Researcher: The target is the large ribosomal subunit protein uL23 from Bacteria, and the binder is a nanobody. Each chain is numbered sequentially as shown, not by an antibody scheme.
Target sequence: MDARDILIRPLITERTTELMAEGKYVFVVAKAANKIEISKAVSDIFKVKVESVNTVNVLGKVKRMGRSIGKRSDYKKAIVKLAAGETIEFFEA
Starting nanobody, the first baseline: DVQLVESGGGLVQPGGSLRLSCAASESLDDDDQLAWYRQGPGEQRELVAVIYYSGKTKYADSVKGRFTISRDNAKNMVYLLMSNLRPEDTAVYYCNRFWETPWGQGTQVTVSS

Computed backbone of the complex, before any changes:
């Protein structure tokens, strides 16, 4: 599986931004991807050393859409711990 | 998933002001950080500003002090107040959840005498 097919996008929230101070970075990943594939993809794309990877399957949230109810898609996230001194920057300003 | 629709663009003289709006099709929550991007003629799309659910903001260096992003969580709205506009601010402006796709149609801002 290609690295671009494994890492779908970074997952950036206030909570995950706090994790960046601990050297942890969160991504939405392909549901079929395993920890080894994710580690290699992050290393290859960002040119960083990965210490560990943990994955979580997340149920999509139910959302109000006027008078009806919708559901966001389920997804898999990966919490990627980088080796000491490594960082990834997602905002260029 | 959520749809975001930009509006409020137009033609403005250098030094002028303009407020862009972005309306979300569904409720937003603490997973939803919102951003404005822009793409000038022949340019790559660039991040302009981001606002987190809490109201915390960050800006591209090129717009700091001139642009203000804000959000109204109750109305599912995001705004970009642009002041002291320059010709280089001319672009199509896009609103989306930070790092999300696909992009909407955008709203054209043209700064010209």
């Amino acid at each position: 599986m290609d690295a671009r097919d494994i890492l779908i996008r970074p997952l950036i929230t206030e909570r995950t931004t706090e994790l960046m101070a601990e050297g942890k970075y969160v991504f939405v990943v392909a549901k079929a991807a395993n920890k080894i594939e994710i580690s290699k993809a992050v290393s290859d794309i960002f040119k960083v050393k990965v210490e560990s990877v943990n994955t979580v399957n997340v149920l999509g949230k139910v959302k109000r859409m006027g008078r009806s109810i919708g559901k966001r898609s389920d997804y898999k996230k990966a919490i990627v711990k980088l080796a000491a001194g490594e960082t990834i920057e997602f905002f260029e300003a | 998933d959520v749809q975001l629709v930009e509006s409020g663009g137009g033609l403005v003289q250098p030094g002028g002001s303009l407020r862009l709006s972005c309306a979300a099709s569904e409720s937003l929550d603490d997973d939803d950080q919102l951003a404005w991007y822009r793409q000038g003629p022949g340019e790559q799309r660039e991040l302009v500003a981001v606002i987190y659910y809490s109201g915390k903001t960050k800006y591209a260096d090129s717009v700091k002090g001139r642009f203000t992003i804000s959000r109204d969580n109750a109305k599912n709205m995001v705004y970009l107040l642009m002041s002291n506009l320059r010709p280089e601010d001319t672009a199509v402006y896009y609103c989306n959840r930070f790092w999300e796709t696909p992009w909407g149609q955008g709203t054209q801002v043209t700064v010209s005498s």
Structures and binding effects alike are outputs of a structure prediction model; none was measured in a laboratory.

Researcher: The first mutant carries Tyr59Thr, just after CDR2, and Glu100Pro in CDR3. What do the old residues touch, and how does the mutant fare?

Modeller: In the baseline, the binder's Tyr59 only grazes the target's Phe91, while Glu100 lies against the target's Arg9 and forms a salt bridge with it. The double swap is predicted to be deleterious, so the baseline stays. The model finds no trustworthy placement for the mutant, so there are no new contacts to read. A likely factor is that proline has no charge to pair with Arg9, but the two swaps can't be separated.

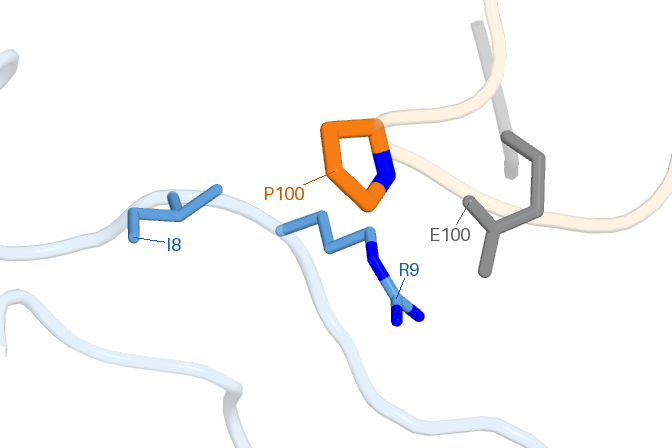
Glu100Pro laid onto the baseline's pose, near the target's Ile8 and Arg9; the old side chain is gray, the new one orange and the target's residues blue. Throughout, dashed lines are the polar contacts of just the one model drawn; the text counts only contacts that most of the models share.

Researcher: Next, two swaps in CDR1: Leu28Lys and Gln33Asn. What does the baseline have there?

Modeller: Leu28 has slight contact with the target's Lys63 and Arg72, and Gln33 rests on its Thr13. This mutant is a poorer predicted binder and is dropped. Its pose is too uncertain to give contacts. Lysine at 28 would bring positive charge towards two basic residues, which probably doesn't help, though Gln33Asn may share the blame.

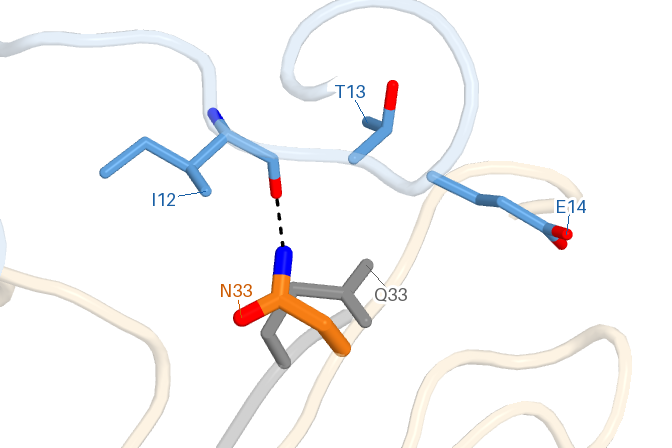
Gln33Asn, with the target's Ile12, Thr13 and Glu14.

Researcher: Now Asp29Gly in CDR1 with Tyr53Trp in CDR2. Does either old residue hold the target?

Modeller: Asp29 does, through salt bridges with the target's Lys61 and Lys63. Tyr53 has no steady contact in this baseline. Computed binding goes down, and the baseline is unchanged. Once more the mutant can't be placed with confidence. Glycine has no side chain to answer those lysines, which may explain the loss, but the tryptophan came along too.

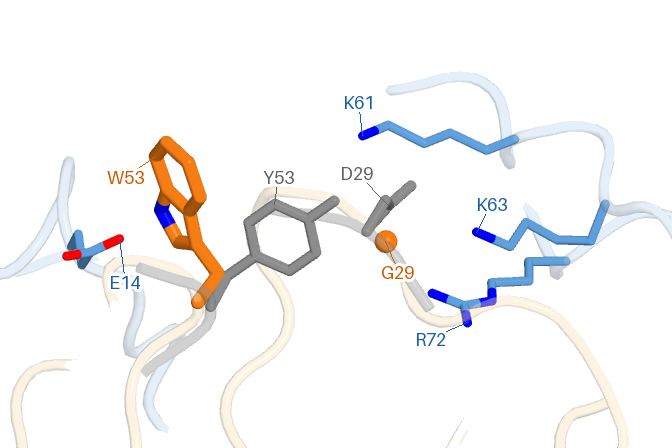
Asp29Gly and Tyr53Trp laid onto the baseline's pose, with the target's Glu14, Lys61, Lys63 and Arg72.

Researcher: What about Ser27Ala in CDR1 together with Tyr53Val in CDR2?

Modeller: Ser27 hydrogen-bonds to the target's Lys63 and Arg72 through its backbone, and Tyr53 is still without a steady contact. The calculation disfavors the pair, so neither swap is kept. The predicted pose is unreliable, and the old contacts don't explain the result: alanine also has a backbone, and Tyr53 had little to lose.

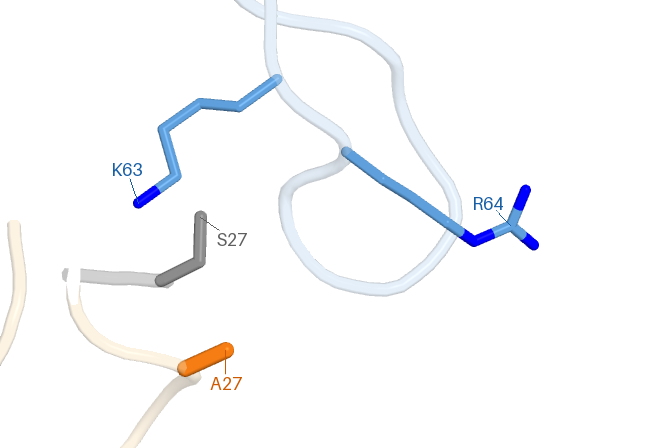
Ser27Ala, with the target's Lys63 and Arg64.

Researcher: Then Asp31Thr in CDR1, paired with Tyr59Met.

Modeller: Asp31 forms a salt bridge with the target's Lys61, and Tyr59 makes only that light touch on Phe91. The mutant is predicted to be deleterious and isn't carried forward. No dependable contacts come with it. Threonine is uncharged, so losing the pairing with Lys61 is a plausible cause, if not an isolated one.

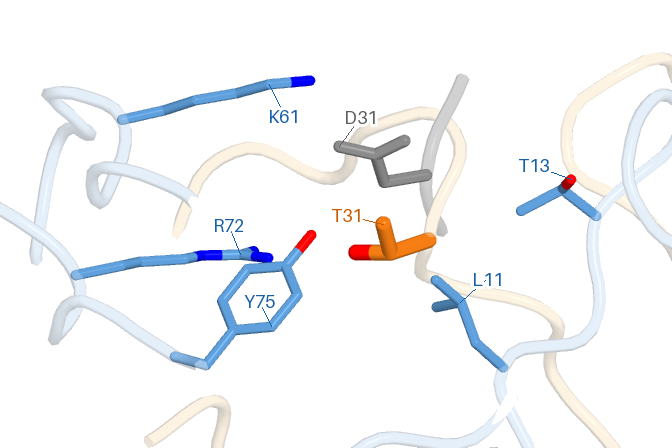
Asp31Thr, with the target's Leu11, Thr13, Lys61, Arg72 and Tyr75.

Researcher: Two more CDR1 swaps arrive together: Glu26Gln and Asp30Tyr. What do they replace?

Modeller: They replace two acids. Glu26 lies against the target's Lys63 and pairs with its Arg72; Asp30 pairs with Lys61. Computed binding falls, and the baseline holds. The model is unsure where this mutant sits. Both swaps remove negative charge facing a basic surface, a reasonable explanation that doesn't say which one matters more.

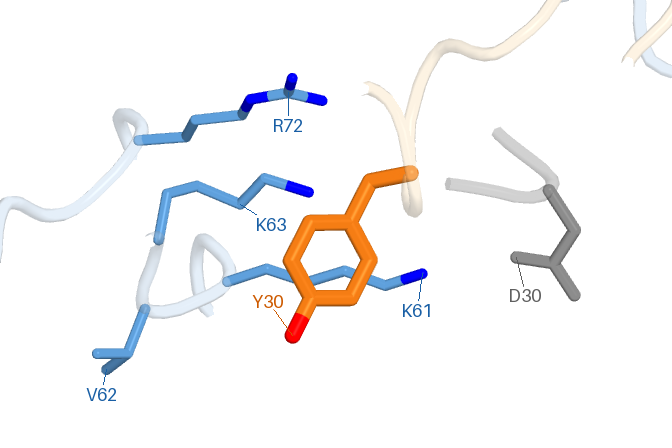
Asp30Tyr laid onto the baseline's pose, with the target's Lys61, Val62, Lys63 and Arg72.

Researcher: Position 31 comes up again, as Asp31Asn, now with Ser54Asp in CDR2.

Modeller: Asp31 still pairs with the target's Lys61, and Ser54 hydrogen-bonds to its Glu14. This mutant is a much poorer predicted binder, a large drop, and it is discarded. It has no reliable pose. The charges look wrong at both sites: asparagine gives up the one facing Lys61, and the new aspartate may repel Glu14.

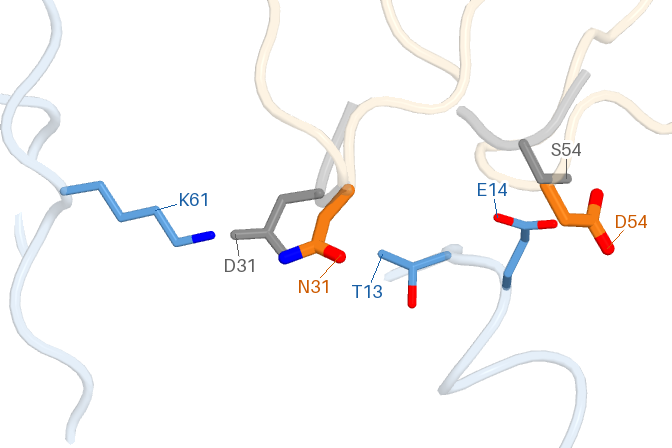
Asp31Asn and Ser54Asp laid onto the baseline's pose, with the target's Thr13, Glu14 and Lys61.

Researcher: Can position 31 be judged alone? Asp31Gln is a single swap.

Modeller: It can, and what is at stake is the same salt bridge with the target's Lys61. The swap is predicted to be deleterious, so Asp31 stays. No confident contacts replace the old ones. Glutamine is polar but neutral, which suggests that the negative charge itself counts here.

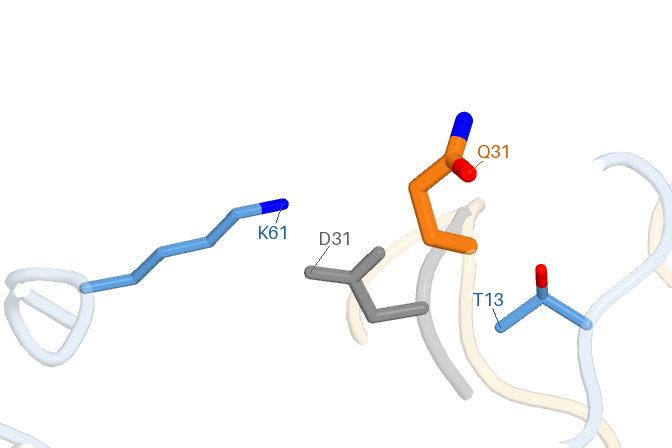
Asp31Gln laid onto the baseline's pose, with the target's Thr13 and Lys61.

Researcher: Leu28Ile in CDR1 and Glu100Leu in CDR3 come next.

Modeller: Leu28 has its slight contact with the target's Lys63 and Arg72; Glu100 has its salt bridge with Arg9. The pair is disfavored by the calculation and goes no further. Its placement is again uncertain. Leucine can't pair with Arg9, which may be the larger part of the loss, since Leu28Ile is a mild change.

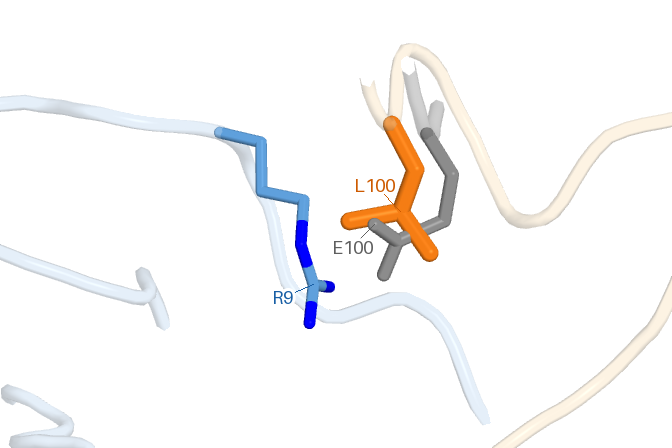
Glu100Leu, with the target's Arg9.

Researcher: Back to position 26 with a single swap, Glu26Met. It gives up the salt bridge with the target's Arg72. Does that matter?

Modeller: Apparently not: Glu26Met is predicted to be beneficial and becomes the new baseline. Met26 lies against the target's Lys63, Met65, Gly70 and Arg72. Elsewhere, the binder's Asp1 gains contacts with Arg72 and Ser73, while Val50 and Lys58 come away from Phe91. The likely reason is that a greasy, flexible side chain suits this patch better than a charge does.

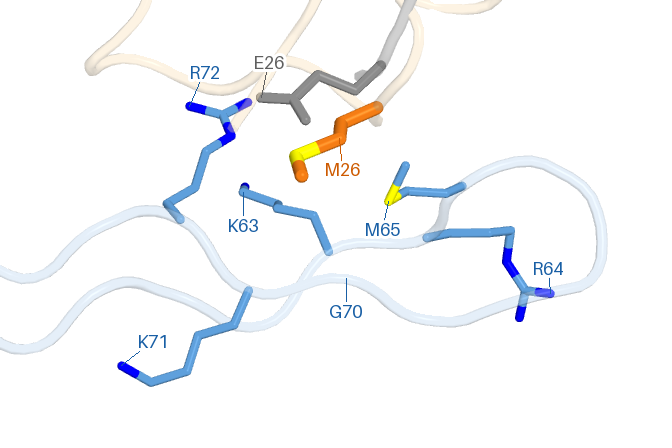
Glu26Met, with the target's Lys63, Arg64, Met65, Gly70, Lys71 and Arg72.

Researcher: On that baseline, Ser27Asp in CDR1 joins Lys58Phe in CDR2. What do those positions do now?

Modeller: Ser27 uses its backbone to hydrogen-bond with the target's Arg64 and Arg72, and Lys58 has no steady contact. The double swap is a better predicted binder, and both changes are carried forward. Asp27 keeps the backbone bonds and adds a salt bridge with Arg64, while Phe58 packs against Phe91. Opposite charges at one site and paired aromatics at the other probably both help, but their shares are unknown.

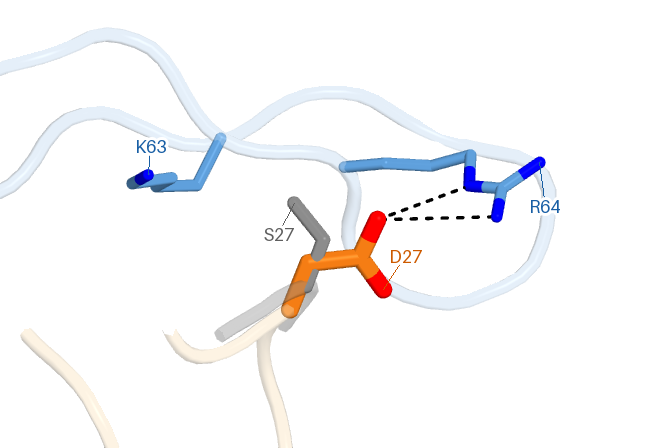
Ser27Asp, with the target's Lys63 and Arg64.

Researcher: Next, Tyr52Lys in CDR2 with Glu100Arg in CDR3.

Modeller: Tyr52 packs against the target's Ile12, Thr13, Glu14 and Phe91 and hydrogen-bonds to Thr17, and Glu100 still pairs with Arg9. Computed binding goes down by a wide margin, and the baseline stands. The mutant has no pose worth reading. Arginine facing Arg9 sets like charges together, a probable cause, though losing the tyrosine ring may cost as much.

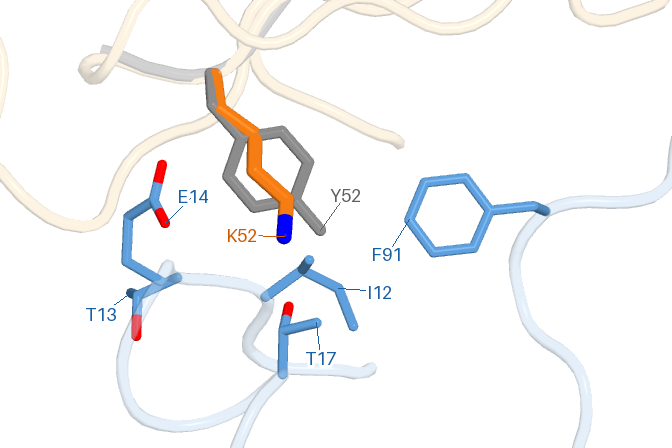
Tyr52Lys laid onto the baseline's pose, with the target's Ile12, Thr13, Glu14, Thr17 and Phe91.

Researcher: Gly55Asp is a single swap in CDR2. Does Gly55 touch anything?

Modeller: Nothing steady. Even so, the swap is predicted to be deleterious and isn't kept. Asp55 doesn't reach the target either. Nearby, Gln33 trades its hydrogen bond to the backbone of the target's Ile12 for packing on Thr13, and Tyr52 loses Ile12. These shifts are small, and they don't show why the swap hurts.

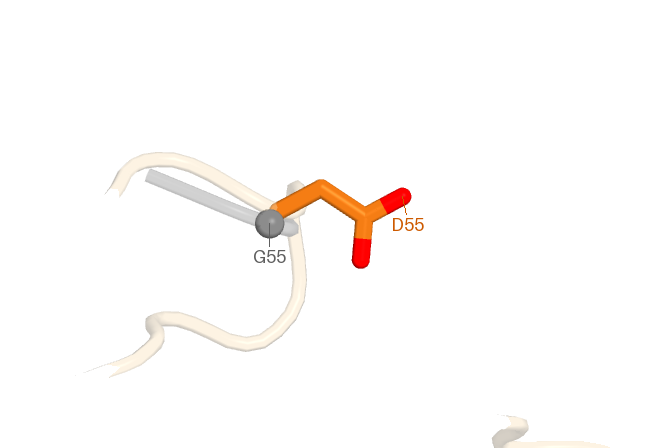
Gly55Asp, with no target residue close enough to be drawn.

Researcher: Now Asp27Glu in CDR1 with Lys56Arg in CDR2.

Modeller: Asp27 has its salt bridge with the target's Arg64 and its backbone bonds, and Lys56 only brushes Glu14 and Thr17. The pair is predicted to be neutral, so the baseline keeps Asp27 and Lys56. Glu27 still rests on Arg64 but loses the salt bridge, while Arg56 gains one with Glu14. One charge pair may simply offset the other.

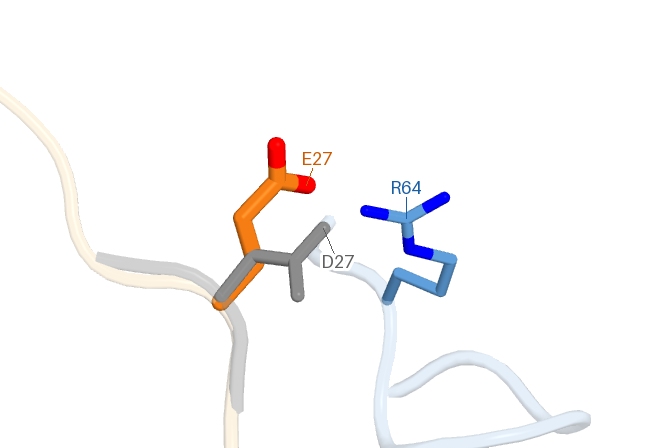
Asp27Glu, with the target's Arg64.

Researcher: Leu28Phe in CDR1 and Tyr52Phe in CDR2 are tried together. The second removes only a hydroxyl.

Modeller: That hydroxyl is what lets Tyr52 hydrogen-bond to the target's Thr17; Leu28 barely meets Arg72. The mutant is a poorer predicted binder and is set aside. Phe52 keeps the packing but not the hydrogen bond, and Asp27 loses its salt bridge with Arg64. The lost polar contacts fit the result, though either swap could be behind them.

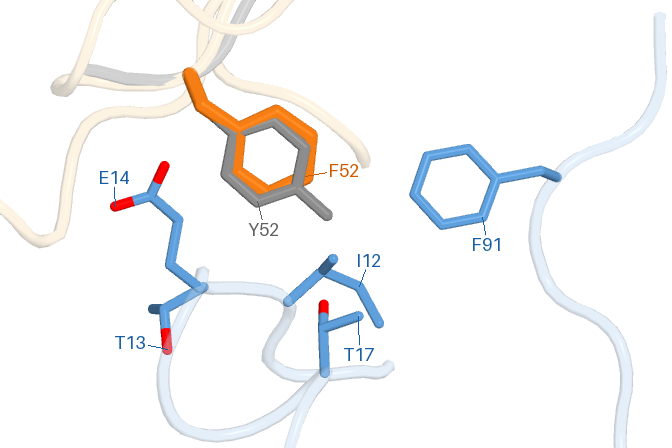
Tyr52Phe, with the target's Ile12, Thr13, Glu14, Thr17 and Phe91.

Researcher: Gly55Asp returns, this time beside Ser54Gly.

Modeller: Ser54 hydrogen-bonds to the target's Glu14, and Gly55 touches nothing steadily. The pair is favored by the calculation, and both swaps join the baseline. Neither new residue has a steady contact. Gln33 now also hydrogen-bonds to the backbone of Pro10, and Asp31 packs on Thr13, while Leu47 leaves Phe91. Since Gly55Asp alone was unfavorable, its partner seems to matter, but the contacts don't say how.

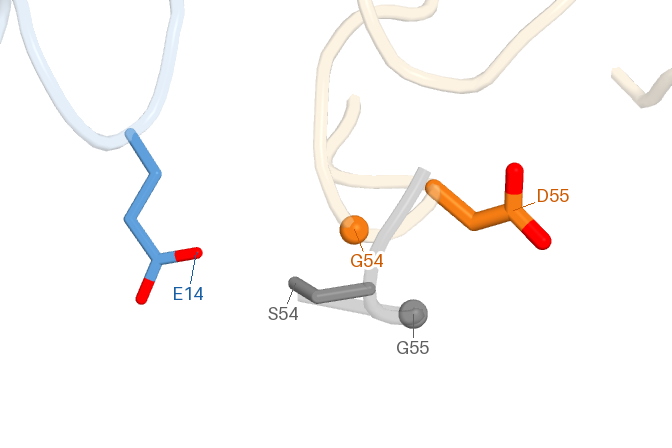
Ser54Gly and Gly55Asp, with the target's Glu14.

Researcher: No mutants remain. Which design is best?

Modeller: The current baseline, with Glu26Met, Ser27Asp, Ser54Gly, Gly55Asp and Lys58Phe. It is a far better predicted binder than the start, and its modelled interface is confident.
Final nanobody: DVQLVESGGGLVQPGGSLRLSCAASMDLDDDDQLAWYRQGPGEQRELVAVIYYGDKTFYADSVKGRFTISRDNAKNMVYLLMSNLRPEDTAVYYCNRFWETPWGQGTQVTVSS

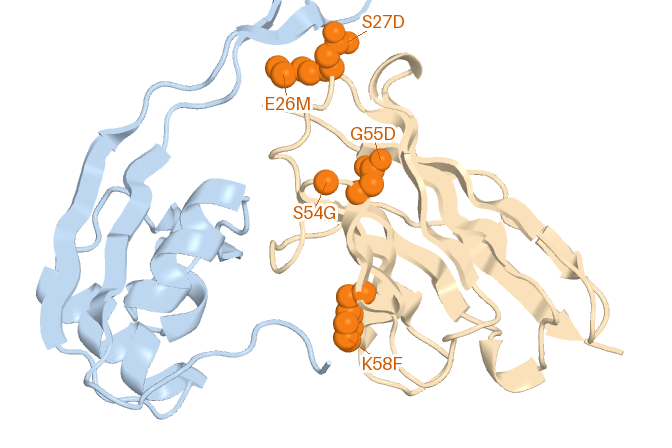
The whole final complex, with the target pale blue, the binder pale orange and the side chains that differ from the start shown as orange spheres.

Researcher: What does this target want from a binder?

Modeller: The predictions favor acids in CDR1 facing the target's basic strip. Asp31, opposite Lys61, has the clearest support: threonine, asparagine and glutamine all do worse, glutamine on its own. Asp29 and Asp27 fit the same pattern, but were tested only in pairs. Position 26 is the exception, where methionine alone beats glutamate.

Researcher: And the other loops?

Modeller: In CDR2, the predictions favor aromatics near Phe91 and Ile12. Phe58 arrived in a winning pair, and replacements of Tyr52 appear only in losing ones. Gly55Asp is best avoided without Ser54Gly. In CDR3, Glu100 should probably stay to answer Arg9, as proline, leucine and arginine all sit in losing pairs. Phe98 and Trp99 cover a greasy patch that includes Pro10 and Phe90 or Phe46, but no swap tests them. Above all, avoid neutralizing Asp31, and be wary of adding positive charge opposite Arg9, Lys63 or Arg72.